Substitutions in a minibinder against a Balneola AraC family regulator

The target was an AraC family transcriptional regulator from Balneola sp.

Target sequence: MHKIENAVDILGEHITRVTTVAEWAELMGYSSADYFSKKVKTHYGCSPKEIYIQQKIKKIKECLRTSPDDIYYCIARELGFANDTALYKFVNRHTGMCIGSLKRESEKGV

Starting binder sequence: MSEELKKYARSIIRFALRRPDARNEFLGDAIVYYAKQHGAKSLDDLEKRIEKELRKLAKENPEKKEEYEELLEIAREQFKRVRKELEKQ

Predicted structure:
Amino acid sequence: MHKIENAVDILGEHITRVTTVAEWAELMGYSSADYFSKKVKTHYGCSPKEIYIQQKIKKIKECLRTSPDDIYYCIARELGFANDTALYKFVNRHTGMCIGSLKRESEKGV
Amino acid sequence: MSEELKKYARSIIRFALRRPDARNEFLGDAIVYYAKQHGAKSLDDLEKRIEKELRKLAKENPEKKEEYEELLEIAREQFKRVRKELEKQ
Repeated sequence: MHKIENAVDILGEHITRVTTVAEWAELMGYSSADYFSKKVKTHYGCSPKEIYIQQKIKKIKECLRTSPDDIYYCIARELGFANDTALYKFVNRHTGMCIGSLKRESEKGV
Repeated sequence: MSEELKKYARSIIRFALRRPDARNEFLGDAIVYYAKQHGAKSLDDLEKRIEKELRKLAKENPEKKEEYEELLEIAREQFKRVRKELEKQ
């Protein structure tokens, strides 16, 4: 069982395959997703969903920057999205940006 | 059009090489997705381009030749399956 202070780093290492809080809890060695969620919120001060979104956006930006020649469909599948439409919706919902703008931002910021 | 096709073929090859655990399902899904965007007849061009790119990789990287040939065989199986499925529609 991993210590709670390592939860975000471990999520980030597996962000392309972990899609639920239950999967994240299992990865950390917790038998209860509800207990894990409470530990996350207590330790980090925000919900597991908020942390997941932040880590996912971080990984999306990384992939856009490091794989500039890949099509968005392949980037989406690499990141665990069903298709590029799902990726576009996620990016727009959580950043307010289109994927092309996020890509340009990712190339400047690093 | 040739640049878009080349980019698509190269992108799906790169994914399949990075994720051997998911390559069979991914290749099938990527072929279906391409057919939905460009029509079922476009699959001939996509398959030829994938074959071209994989043969080029095998020639340039002989030490990995078996890996590229295995991926080519998997891709051919997925093209056959997808074409058969599209014929039902």

All structures here were computed, and every gain, loss or tie was a prediction rather than a measurement.

1. The first design combined Y8->H and F15->Y in the binder's first helix, and it ranked far better than the starting sequence. H8 lay against target I71 as the tyrosine had, and Y15, now bearing a hydroxyl, stayed against target R77 and E78. The new contacts appeared nearby: binder S11 hydrogen-bonded to target D70, and binder R19 formed a salt bridge with target E78. Better pairing with these acidic residues may explain the gain, though neither substitution could be credited alone. This design became the parent sequence.

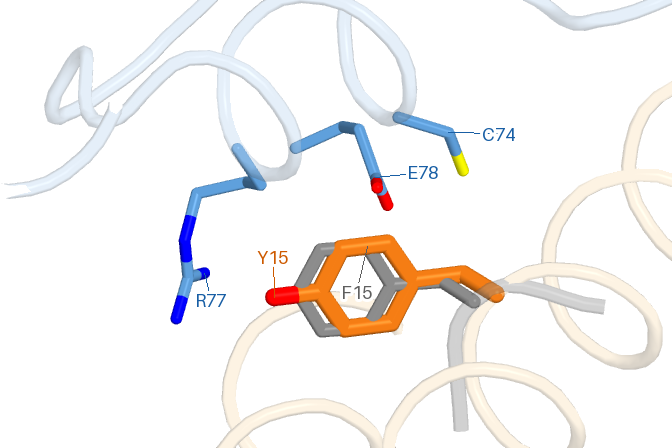
F15->Y beside target C74, R77 and E78, with the old side chain in gray, the new one in orange and target residues in blue. These views use one predicted model apiece and draw its polar contacts as dashes; a bond that most other predictions lack is treated as absent in the text.

2. S11->K in the first helix was paired with R19->K in the following loop. The design was far inferior by the score and was dropped. In the parent sequence, S11 had hydrogen-bonded to target D70 and the backbone of I71, while R19 had paired with target E78. The variant could not be placed reliably on the target. Lysine kept the charge at 19, so crowding at the snug serine site seemed the likelier cause.

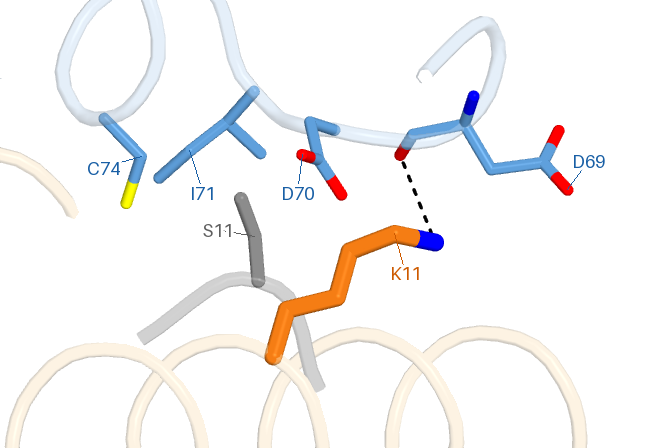
S11->K with target D69, D70, I71 and C74.

3. With S11->V and the second-helix substitution A30->F, the binder ranked far worse, and the parent sequence stood. No dependable binding geometry emerged. Valine lacks the hydroxyl that S11 had offered to target D70, and phenylalanine added a large ring where A30 had only grazed target Y73. Either could have disturbed the fit.

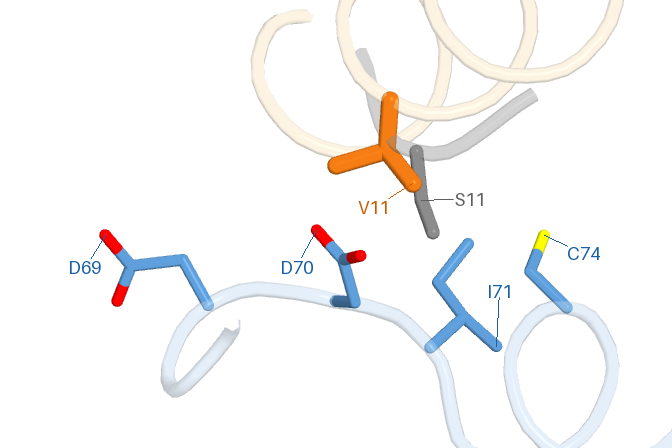
S11->V with target D69, D70, I71 and C74.

4. R14->K in the first helix and Y33->H in the second ranked worse together and were not kept. K14 retained the salt bridge to target D70 but hydrogen-bonded to target S67 in place of the D69 backbone. H33 still touched target Y73 and hydrogen-bonded to D84, without the tyrosine's close fit against D84. Elsewhere, binder Y15 gained contact with target D70 and C74, while binder S11 lost D70 and K7 lost I71. The new contacts apparently did not make up for the old.

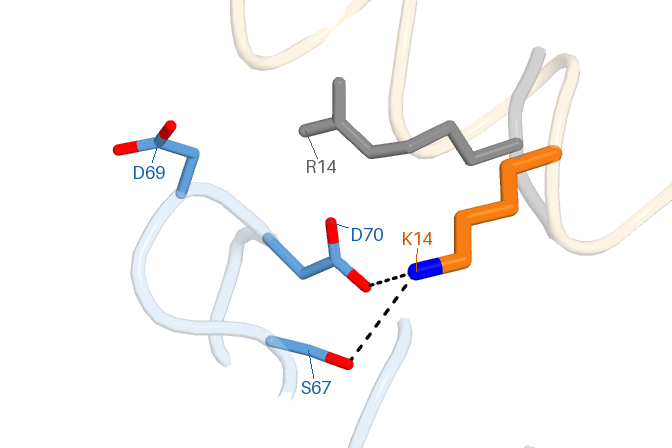
R14->K with target S67, D69 and D70.

5. F26->D and Y33->N, both in the second helix, gave a design far inferior by the score, which was discarded. Its position on the target was uncertain. F26 had rested against target C74 and R77, and Y33 against target Y73 and D84. Short polar side chains probably could not cover the surface that those rings had, even with an acid offered to R77.

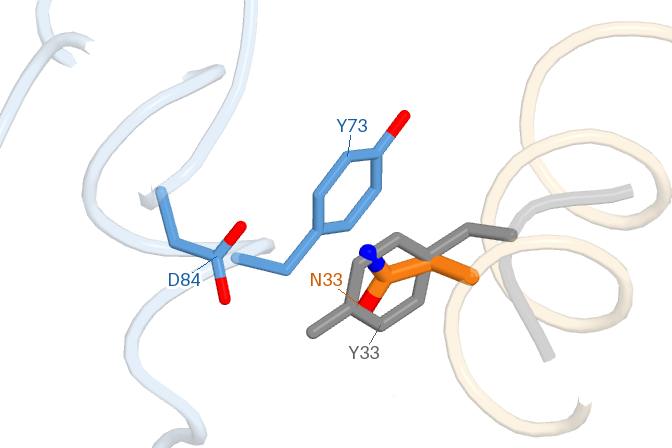
Y33->N with target Y73 and D84.

6. The loop substitution D21->S was combined with Y33->H. This design ranked far worse, leaving the parent sequence in place. Neither residue at 21 made a lasting target contact. H33 again kept target Y73 and the hydrogen bond to D84 while losing its packing against D84, and binder D29 no longer lay against target R77. These modest losses did not fully explain so large a drop, and an effect on the loop's shape remained possible.

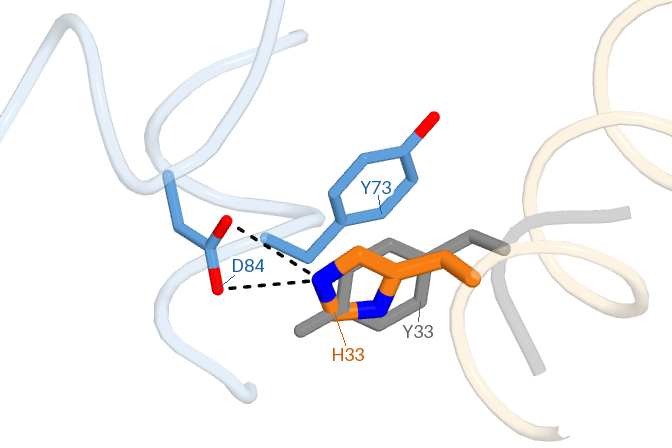
Y33->H with target Y73 and D84.

7. A design carrying R14->G and F26->Y, one in each interface helix, was far inferior by the score and was set aside. The prediction settled on no trustworthy complex. Glycine removed the side chain that had reached target D70 and the D69 backbone, and it also tends to destabilize helices. Tyrosine added a hydroxyl where F26 had met target C74 and R77. Their effects could not be separated.

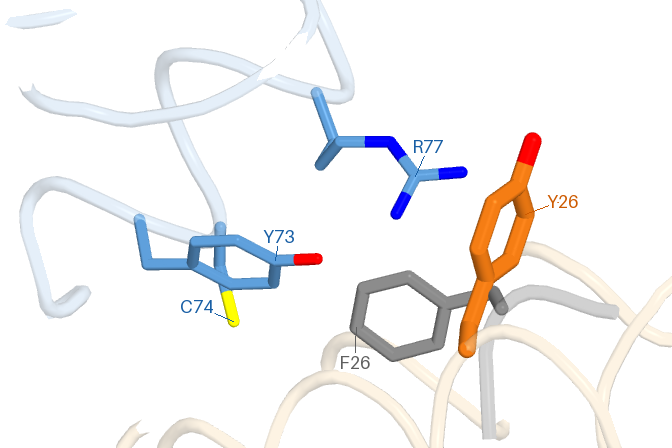
F26->Y with target Y73, C74 and R77.

8. N61->D, alone in a binder loop, ranked about level with the parent sequence and was not adopted. Neither asparagine nor aspartate engaged the target in a sustained way, which probably explains why the added negative charge mattered so little.

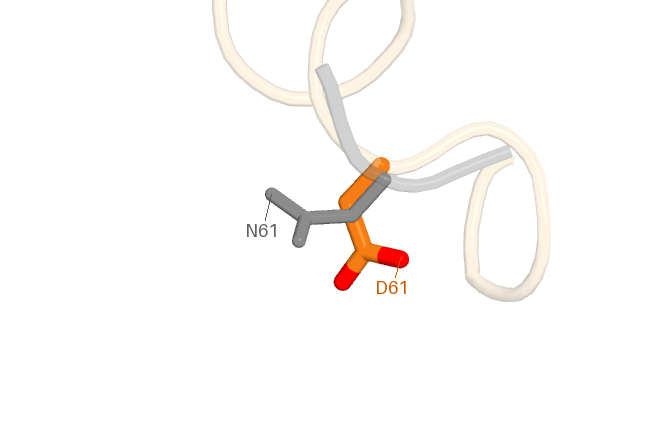
N61->D, with no target residue near enough to be drawn.

9. Y15->K in the first helix came with Q37->M in the second. The pair ranked far worse and was dropped, and the binding mode was unresolved. Q37 had made no persistent target contact, whereas Y15 had lain across target R77 and E78, so position 15 was the stronger suspect. Lysine might pair with E78, but it lacks a flat ring and could be repelled by R77.

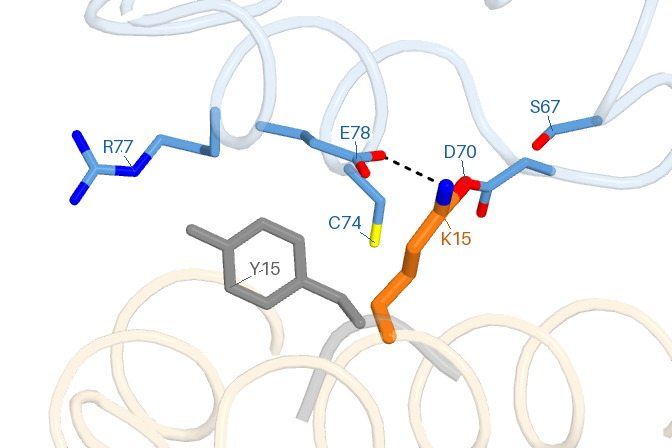
Y15->K with target S67, D70, C74, R77 and E78.

10. R19->H in the loop and E60->K in the third helix were together superior by the score, and both entered the parent sequence. Where R19 had formed a salt bridge with target E78, H19 hydrogen-bonded to that glutamate and nestled against it. Position 60 had no consistent target contact before or after. A compact ring may suit E78 better than a long, flexible arginine, although an indirect contribution from K60 could not be excluded.

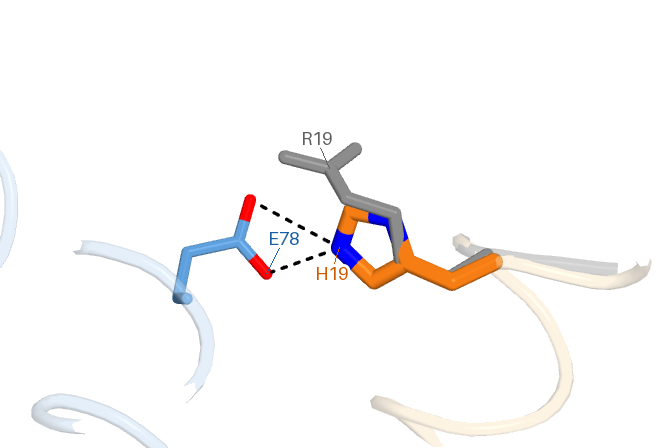
R19->H with target E78.

11. The single substitution I12->F in the first helix ranked better and was carried forward. Isoleucine had only brushed target C74, while phenylalanine pressed against both I71 and C74. The larger side chain probably filled spare room over this nonpolar patch, and here the gain belonged to one substitution.

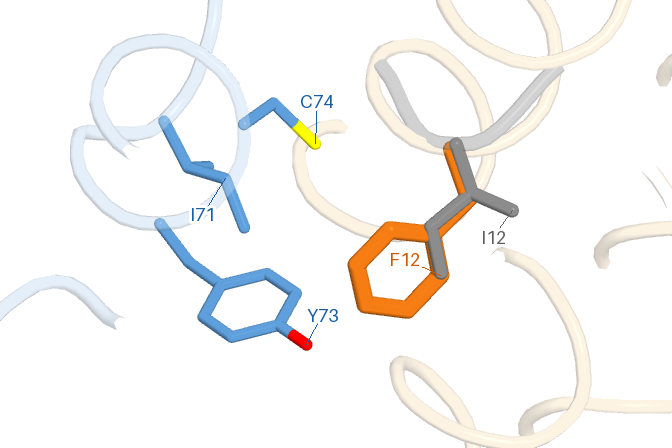
I12->F with target I71, Y73 and C74.

12. D29->W in the second helix was inferior by the score, so the aspartate stayed. D29 had lain against target R77 and formed a salt bridge with it. Tryptophan, despite its size, made only glancing contact with target Y73 and R77. The design seemed to have given up a charge pair for very little new packing.

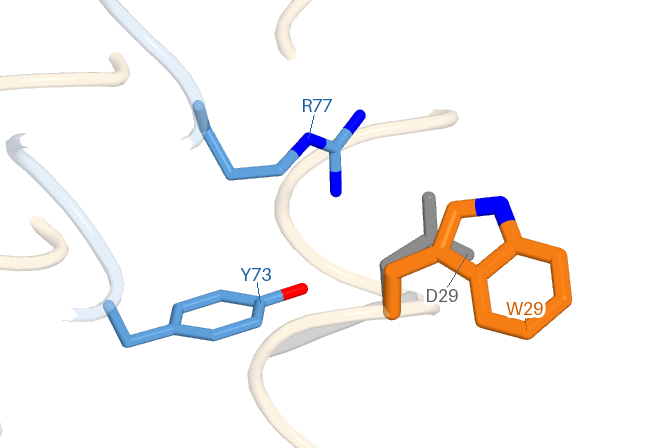
D29->W with target Y73 and R77.

13. Placing S11->Y and Y15->K together in the first helix produced a design that ranked far worse, and neither was retained. There was no credible arrangement from which to read new contacts. Tyrosine was probably too bulky for the serine's place beside target D70 and I71, and lysine again removed the ring that had covered target R77 and E78.

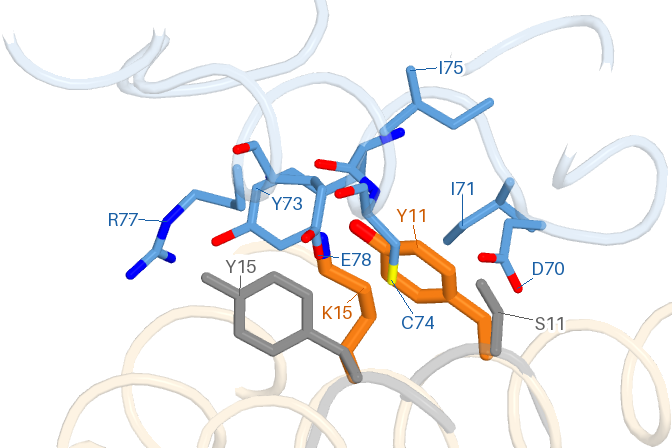
S11->Y and Y15->K overlaid on the parent's pose, with target D70, I71, Y73, C74, I75, R77 and E78.

14. K7->Q and the reversion H8->Y, early in the first helix, were roughly equal to the parent sequence by the score and were not taken up. Both positions still touched target I71. Q7 added a hydrogen bond to the target D69 backbone, while binder S11 gained contact with target C74 and lost its hydrogen bond to D70. These shifts may have balanced out. The tie also hinted that F15->Y had mattered more than Y8->H in the first design, without isolating it.

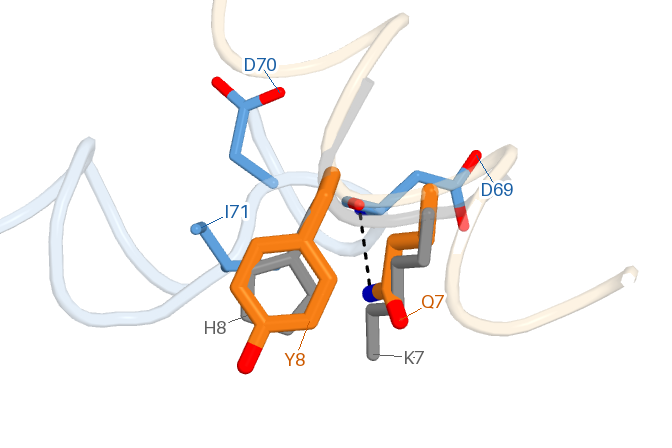
K7->Q and H8->Y with target D69, D70 and I71.

15. S11->Y returned alongside Y33->R in the second helix. Far inferior by the score, this design was discarded, and its placement on the target was unreliable. Besides the likely crowding at 11, it lost the ring that had rested on target Y73 and D84. Arginine could in principle pair with D84, but that did not rescue the combination.

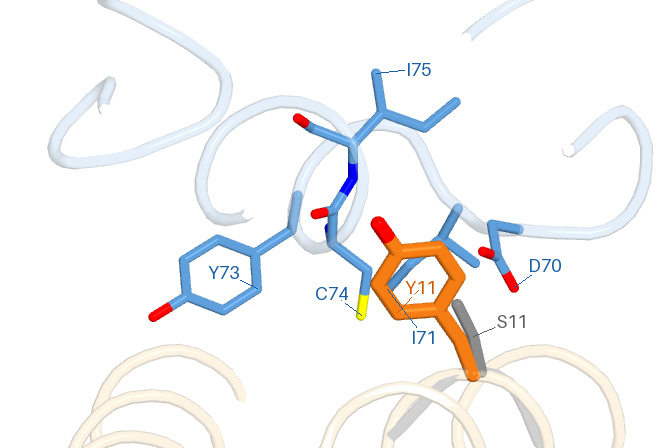
S11->Y overlaid on the parent's pose, with target D70, I71, Y73, C74 and I75.

16. A30->F, this time alone, ranked worse and was not kept. Alanine had scarcely reached target Y73, whereas phenylalanine extended from the second helix onto I71, Y73 and C74. Binder K7 also gained target D69, and S11 gained C74. However, binder F12 lost both I71 and C74, and S11 lost its hydrogen bond to target D70. The two phenylalanines apparently competed for one patch. The milder drop suggested that S11->V had contributed in design 3, although the parent sequence had since changed.

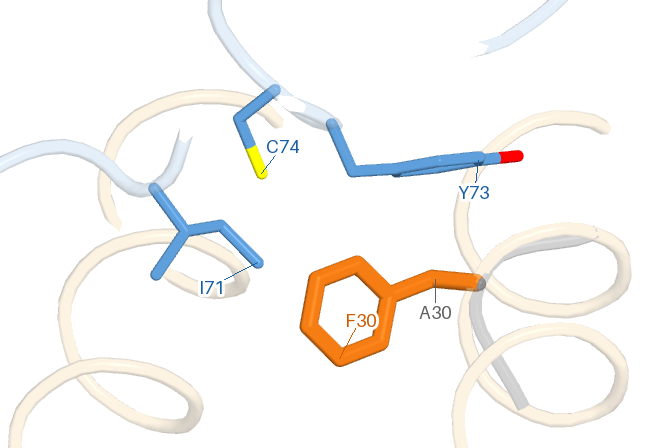
A30->F with target I71, Y73 and C74.

The best overall was design 11, which carried Y8->H, I12->F, F15->Y, R19->H and E60->K. It ranked far better than the start, and its interface was predicted with confidence.

Final binder sequence: MSEELKKHARSFIRYALRHPDARNEFLGDAIVYYAKQHGAKSLDDLEKRIEKELRKLAKKNPEKKEEYEELLEIAREQFKRVRKELEKQ

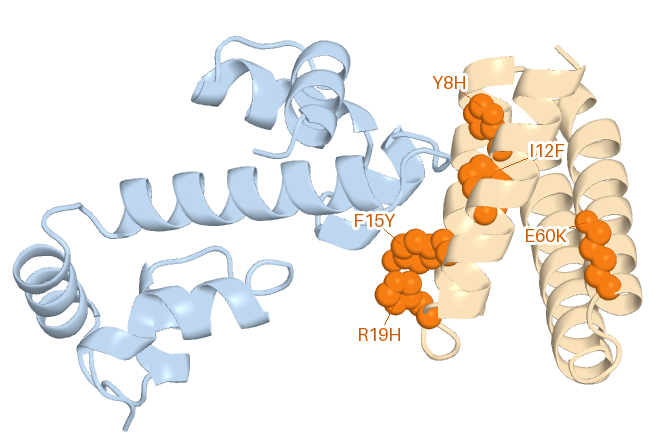
The whole final complex, with the target in pale blue, the binder in pale orange and side chains that differ from the start as orange spheres.

The predictions favored a binder that covered target I71, Y73, C74 and R77 with rings and supplied polar partners to the charges around them. On the first helix, that meant phenylalanine at 12 over target I71 and C74, tyrosine at 15 across R77 and E78, and a small hydrogen-bonding serine at 11. Binder R14 and R18 paired with target D70, and R18 and H19 engaged target E78. On the second helix, the preferred residues were F26 against target C74 and R77, an acid at 29 for R77, and Y33 against target Y73 and D84. Binder positions 7, 8 and 61 tolerated the substitutions tried.

The predictions disfavored trading the salt bridge at 29 for bulk, or adding a ring at 30 to compete with F12. Designs also ranked worse when they enlarged S11, shortened R14, put lysine at 15, or replaced F26 or Y33, though that evidence came entirely from paired substitutions.